# Substitutions in a minibinder against acyl carrier protein

Target, acyl carrier protein from Eubacteriales: MALLQLTCNIYGIRMNTVDERLKTIILSTMRIGIDLEDIEEETDLINDLLFDSIQVLRLISRIEEEFAITIENEDSLVELVQNYGLLKGFIEKTVTGDSRC

Starting binder: SREEVELVRELERLEEEFRRADPHEQLVIIEKMKAILRKLEKRPIKDRQIRRYIVITKFIVEQLEKRVKAYLRRRSSGGGQ

Modelled complex:
Amino acid sequence: MALLQLTCNIYGIRMNTVDERLKTIILSTMRIGIDLEDIEEETDLINDLLFDSIQVLRLISRIEEEFAITIENEDSLVELVQNYGLLKGFIEKTVTGDSRC
Amino acid sequence: SREEVELVRELERLEEEFRRADPHEQLVIIEKMKAILRKLEKRPIKDRQIRRYIVITKFIVEQLEKRVKAYLRRRSSGGGQ
């Protein structure tokens, strides 16, 4: 079936929020299964979840692919991966700025 | 760029070795990782993924060092009972 015009996620039938999609990516990058609810706003992926360097790089690549974004400033990565809420907020702002429907 | 890739591969190997090492060996491995990071930091790195790797790995090595040193302090000088 052909869609006449794709609407942005405001008008779509998407059920997954940025929060849900980001947590799924984090969990899929980990070797240890924790629940989605165990990732909190203040969660530090390096010090709480013990991500190594490769896991962080994989996470960033998966985020860029999933949300169709590029994180330009590598210096900000350390701050973003230390705080789940900041990472989520960055993605939300970047995706909202690109309102492709 | 090939030297940069080889240095990155060595850091990856050292991180793997770190997880299997005892705390004394871990301090030696940390110093080796720091030396490689210093070499990488002197270079004008063009590859974005390598730049990301350097920034992230530098931070992680700092955190690992803090943890190992804190463990050794508790074991040898302050927390022996």
């Amino acid at each position: 079936m052909a869609l006449l015009q794709l609407t942005c996620n405001i008008y779509g039938i998407r059920m997954n929020t940025v929060d849900e999609r980001l947590k799924t990516i984090i969990l899929s990058t980990m070797r240890i299964g924790i629940d989605l609810e165990d990732i909190e706003e203040e969660t530090d992926l390096i010090n709480d979840l013990l991500f190594d360097s490769i896991q962080v790089l994989r996470l960033i690549s998966r985020i860029e692919e999933e949300f169709a974004i590029t994180i330009e400033n590598e210096d900000s990565l350390v701050e973003l991966v230390q705080n789940y809420g900041l990472l989520k907020g960055f993605i939300e702002k970047t995706v909202t700025g690109d309102s492709r429907c | 760029s090939r030297e940069e890739v080889e240095l990155v591969r060595e850091l990856e190997r050292l991180e793997e070795e770190f997880r299997r090492a005892d705390p004394h060996e871990q301090l030696v491995i940390i110093e080796k990782m720091k030396a490689i990071l210093r070499k990488l930091e002197k270079r004008p790195i063009k590859d974005r993924q390598i730049r990301r790797y350097i920034v992230i790995t530098k931070f992680i090595v700092e955190q690992l060092e803090k943890r190992v040193k804190a463990y050794l302090r508790r074991r040898s000088s302050g927390g022996g009972q």

All structures and binding effects described here were computed, not measured.

## E to I at position 12, R to K at 48, R to F at 52, F to Y at 59

With these substitutions, the complex was predicted to be more stable. On binder helix 3, F52 gave up arginine's polar contacts to rest against target I60, I71 through E74, and L77. K48 left target E72 and took over those polar contacts: a salt bridge to E64 and a hydrogen bond to the I71 backbone. Y59 added hydrogen bonds to target N47 and Q82, while I12, on helix 1, stayed against target I54. This mutant became the template for further substitution.

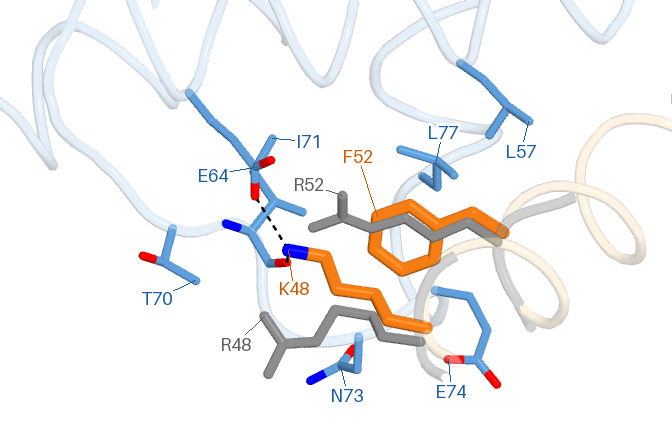
R to F at 52 and R to K at 48 (old gray, new orange), with target E64, I71 and L77 (blue). Throughout, dashed lines are the polar contacts of just the one model drawn; the discussion ignores those that don't recur across predictions.

## E to S at position 15, R to E at 19, R to Q at 51, Y to K at 59

Predicted binding fell far below the template's, and the mutant could not be placed reliably. The arginines had paired with target D52 and E74, so lost charge complementarity plausibly contributed.

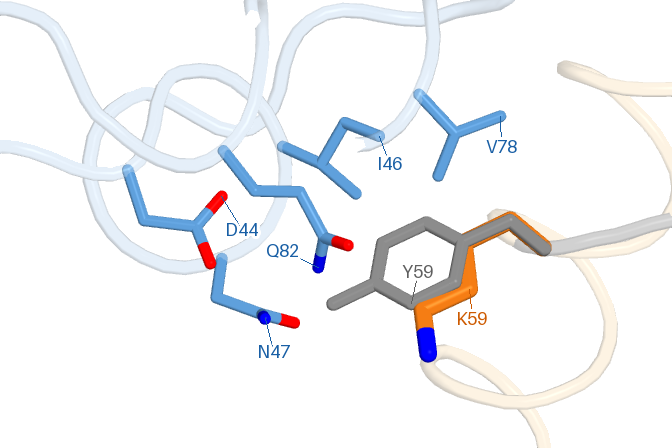
Y to K at 59, with target I46, V78 and Q82.

## F to L at position 52, Y to W at 53, V to I at 55, I to L at 60

So altered, the binder was expected to bind far less readily. The smaller L52 reached only target E74 and L77, W53 lost target I54, and L60 merely grazed the surface, suggesting that hydrophobicity needed the appropriate shape.

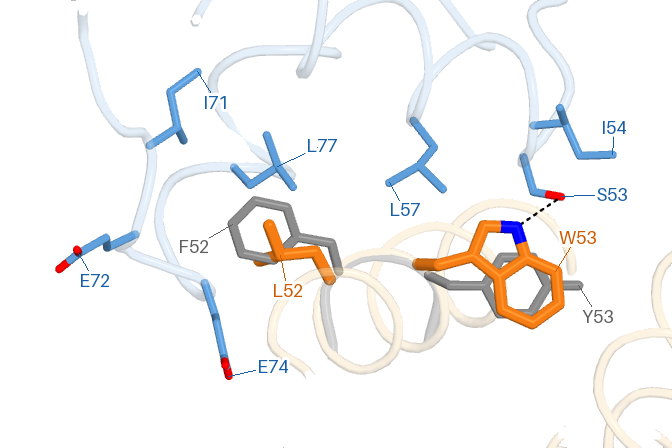
F to L at 52 and Y to W at 53, with target L57 and L77.

## Y to W at position 53, T to Y at 57, Y to K at 59, I to T at 60

This mutant was predicted to bind much less strongly. K59 lost tyrosine's hydrogen bonds and its contact with target I46. T60 supplied a hydrogen bond to target S53, which Y57 no longer made, but also withdrew from that hydrophobic I46.

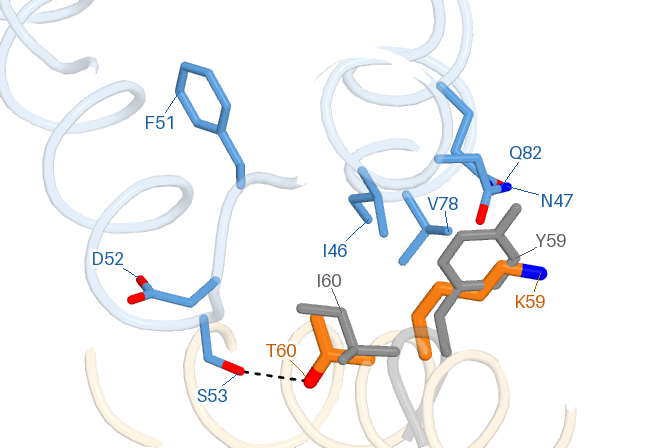
Y to K at 59 and I to T at 60, with target I46 and S53.

## I to Q at position 12, R to K at 51, I to V at 56, Q to E at 63

Here, modelled binding was looser. Although still positive, K51 lost the salt bridge to target E74 and the bond to the E72 backbone. Polar Q12 only brushed target I54, whereas V56 kept isoleucine's partners.

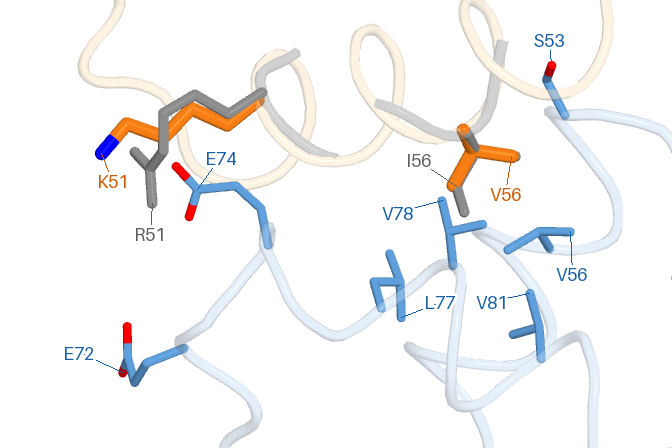
I to V at 56 and R to K at 51, with target E74 and L77.

## Q to L at position 49, F to K at 52, I to Y at 56, Q to R at 63

These substitutions yielded a far looser predicted binder. Charged K52 left the target's hydrophobic I60, I71 and L77, and binder K48 lost both polar contacts. Added packing by L49 and Y56 on target L57 evidently did not compensate.

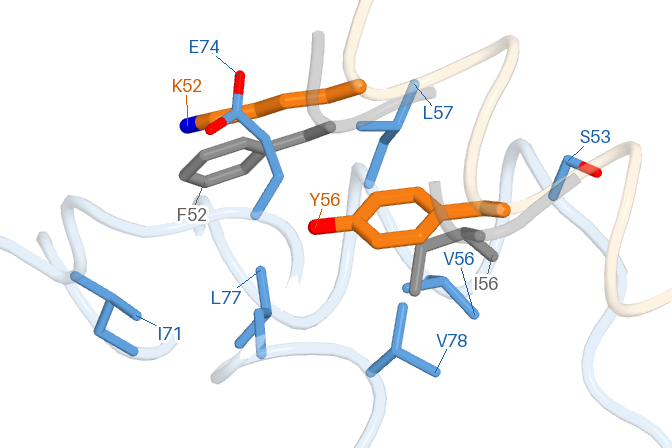
I to Y at 56 and F to K at 52, with target L57, E74 and L77.

## Q to S at position 49, F to I at 52, I to M at 56, Y to E at 59

The resulting complex was computed to be less stable. M56 reached more hydrophobic residues, but I52 met only target L57 and L77, and E59 lost target I46 and N47. Removing two rings may have outweighed the gain.

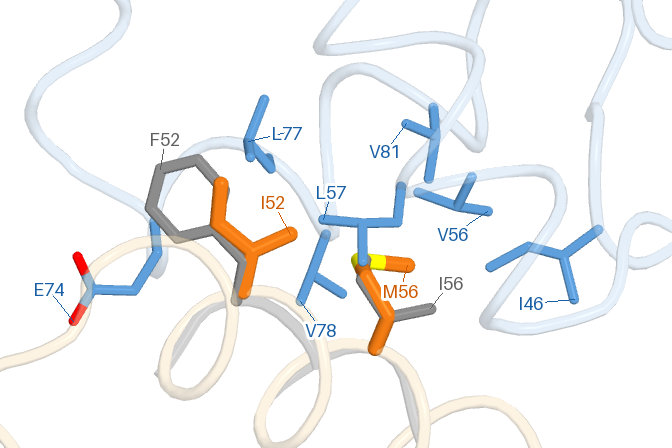
F to I at 52 and I to M at 56, with target L57, L77 and V81.

## R to Q at position 51, F to L at 52, V to A at 55, Q to H at 63

Against the template, predicted binding was much weaker. Neutral Q51 made no lasting contact and L52 touched only target L57, so both positions released the target's I71–E74 loop.

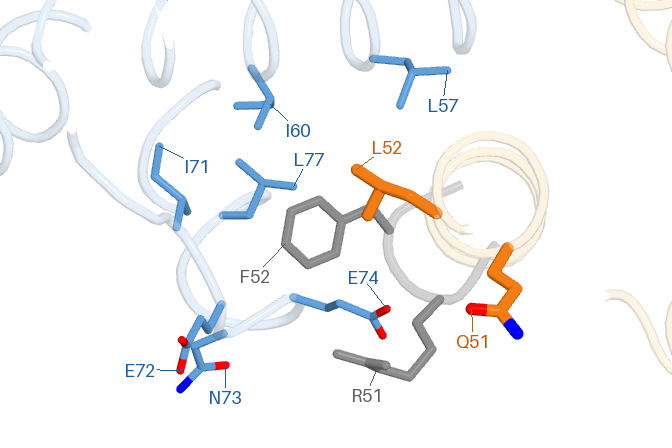
F to L at 52 and R to Q at 51, with target L57, E72 and E74.

## I to Y at position 12, F to I at 52, Y to W at 59, Q to F at 63

The binder was now expected to engage far less readily. I52 again missed the target loop, and W59 preserved packing without tyrosine's hydrogen bonds. The rings of Y12 and F63 found no new partners.

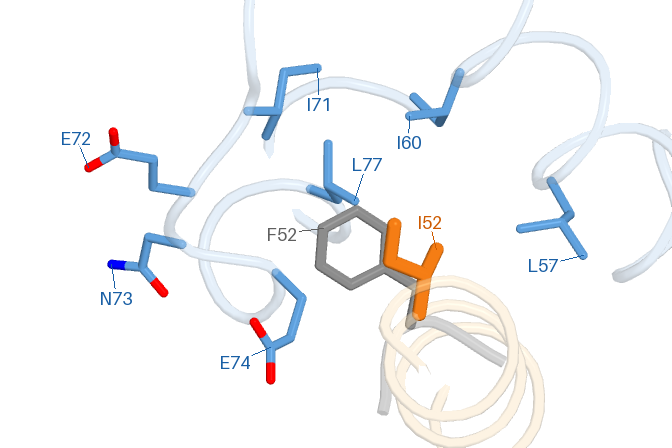
F to I at 52, with target L57, I71 and L77.

## V to A at position 8, R to K at 19, D to S at 47, I to Y at 60

This mutant was predicted to bind more strongly and became the template. Y60 lay against target I46 and D52, and K19 preserved the salt bridge to the latter. Nearby, Y59 gained a hydrogen bond to target D44, and Q63 met target I46. Binder A8 and S47 made no lasting contact. Fuller coverage around target I46 may explain the gain, although no substitution was tested alone.

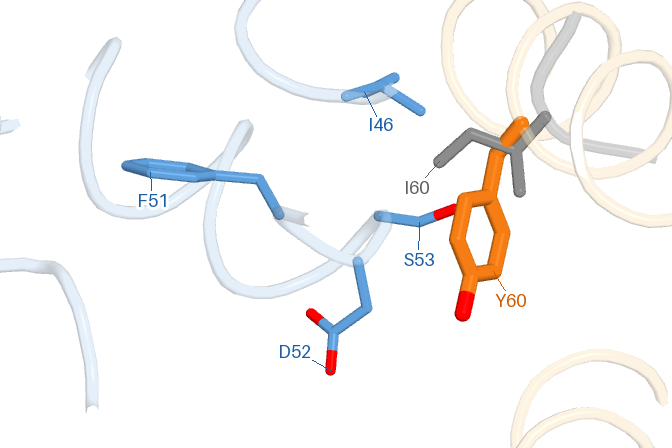
I to Y at 60, with target I46 and D52.

## V to R at position 55, Y to F at 59, Y to V at 60, R to Y at 67

Modelled binding was looser than the new template's. R55 gained a salt bridge to target D75, but F59, lacking a hydroxyl, lost target D44. V60 lost target D52, and Y67 lacked arginine's bond to the target's I46 backbone.

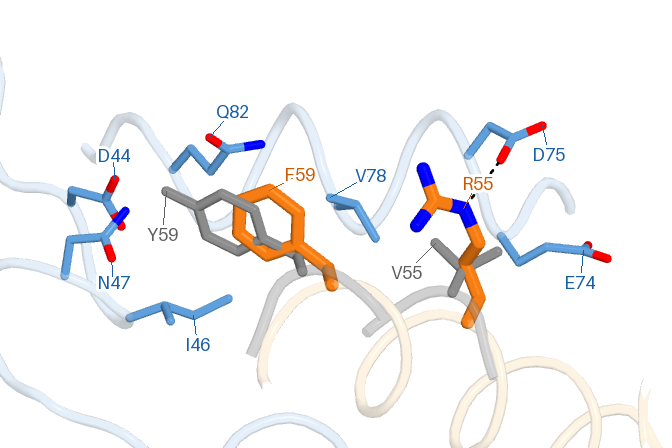
Y to F at 59 and V to R at 55, with target D44 and D75.

## Q to P at position 49, R to L at 51, V to A at 55, Y to I at 59

Applied together, these substitutions lowered predicted affinity. L51 could not form the salt bridge to target E74, A55 fell short of target V78, and I59 lost target D44. Proline may also have strained helix 3.

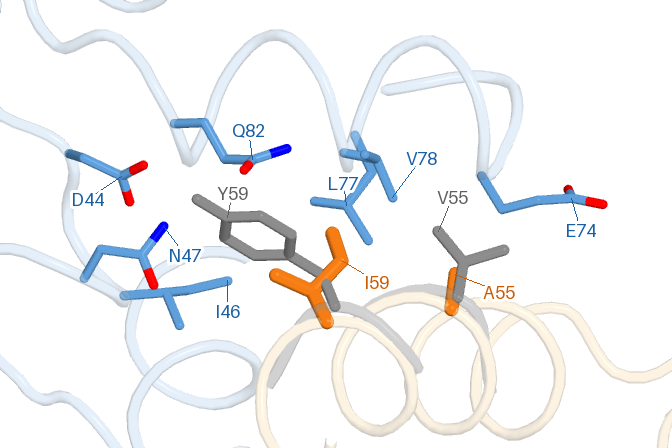
Y to I at 59 and V to A at 55, with target D44 and V78.

## E to A at position 15, F to E at 52, V to F at 55, R to S at 67

With these changes, a far less stable complex was predicted. No dependable binding arrangement emerged, so contacts could not explain the result. E52 would presumably suit neither the target's hydrophobic patch nor the neighbouring acidic E74.

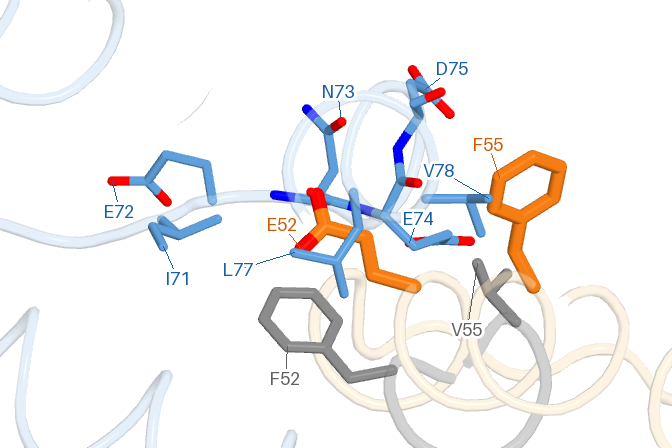
F to E at 52 and V to F at 55, overlaid on the template's pose, with target E74 and L77.

## E to D at position 4, Q to M at 49, F to H at 52, Y to H at 59

Computed binding was weaker than the template's. H52 hydrogen-bonded to the target's I71 backbone, but K48 lost that bond. The smaller, more polar rings also covered less: H52 lost target I60 and N73, and H59 lost target D44 and I46.

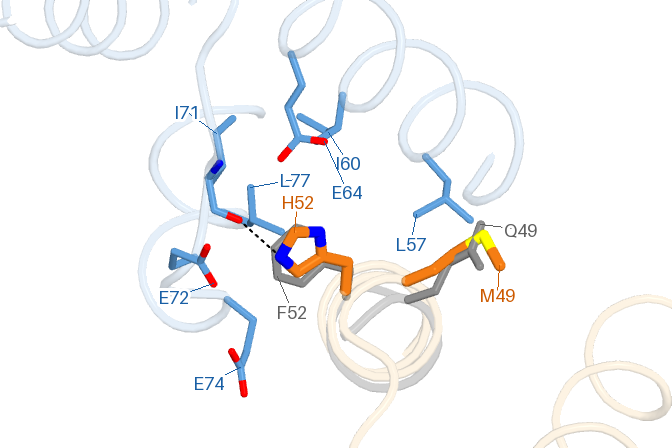
F to H at 52 and Q to M at 49, with target L57 and I71.

## K to R at position 48, V to A at 55, Y to Q at 59, Q to N at 63

This binder was expected to associate much less readily. R48 kept lysine's contacts, suggesting that the cost lay elsewhere. A55 lost target V78, Q59 only skimmed the surface tyrosine had covered, and N63 shifted from target I46 to N47.

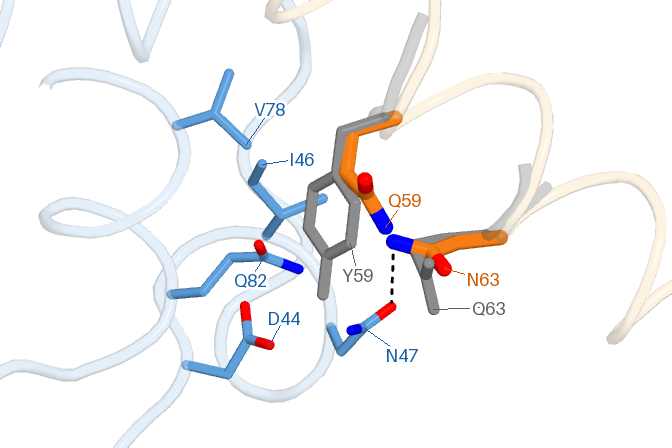
Y to Q at 59 and Q to N at 63, with target I46 and N47.

## E to H at position 15, Y to M at 53, Y to H at 59, Q to E at 63

This mutant was predicted to bind far less strongly. M53 retained only target L57, H59 lost target D44, and E63 disengaged, perhaps disfavoured by the acidic surface. Binder T57 and R67 also lost their hydrogen bonds.

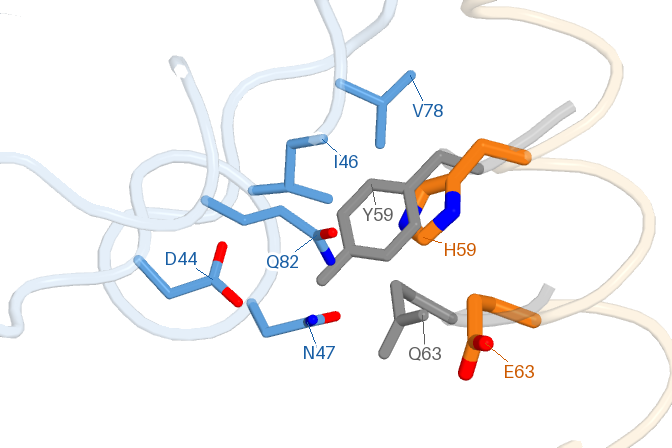
Y to H at 59 and Q to E at 63, with target D44, I46 and Q82.

## What the predictions favoured

The best design combined the first and tenth mutants, carrying A8, I12, K19, S47, K48, F52, Y59 and Y60: SREEVELARELIRLEEEFKRADPHEQLVIIEKMKAILRKLEKRPIKSKQIRFYIVITKYYVEQLEKRVKAYLRRRSSGGGQ

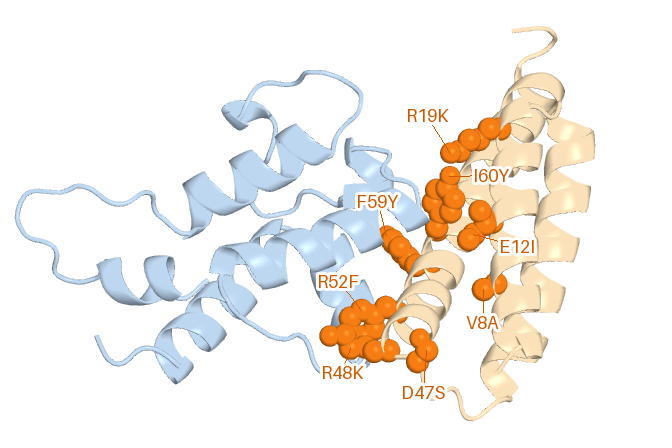
The final complex, with the target pale blue, the binder pale orange and side chains changed from the start as orange spheres.

Binder helix 3 carried most of the interface, although grouped substitutions left each position's role an inference. The predictions favoured phenylalanine at 52 against target I60, I71 and L77, and tyrosines at 59 and 60 around target I46, with Y59 bonding to target D44. Between them, Y53, V55 and I56 supplied further packing, and T57 bonded to target S53. Basic side chains at 19, 48 and 51 complemented target D52, E64 and E74, with arginine apparently preferable at 51, while R67 held the target's I46 backbone.

The predictions disfavoured every mutant that replaced binder F52 or Y59, even with similar residues, as well as those that replaced R51 or Y53, shortened V55 to alanine, or introduced glutamate facing this acidic target.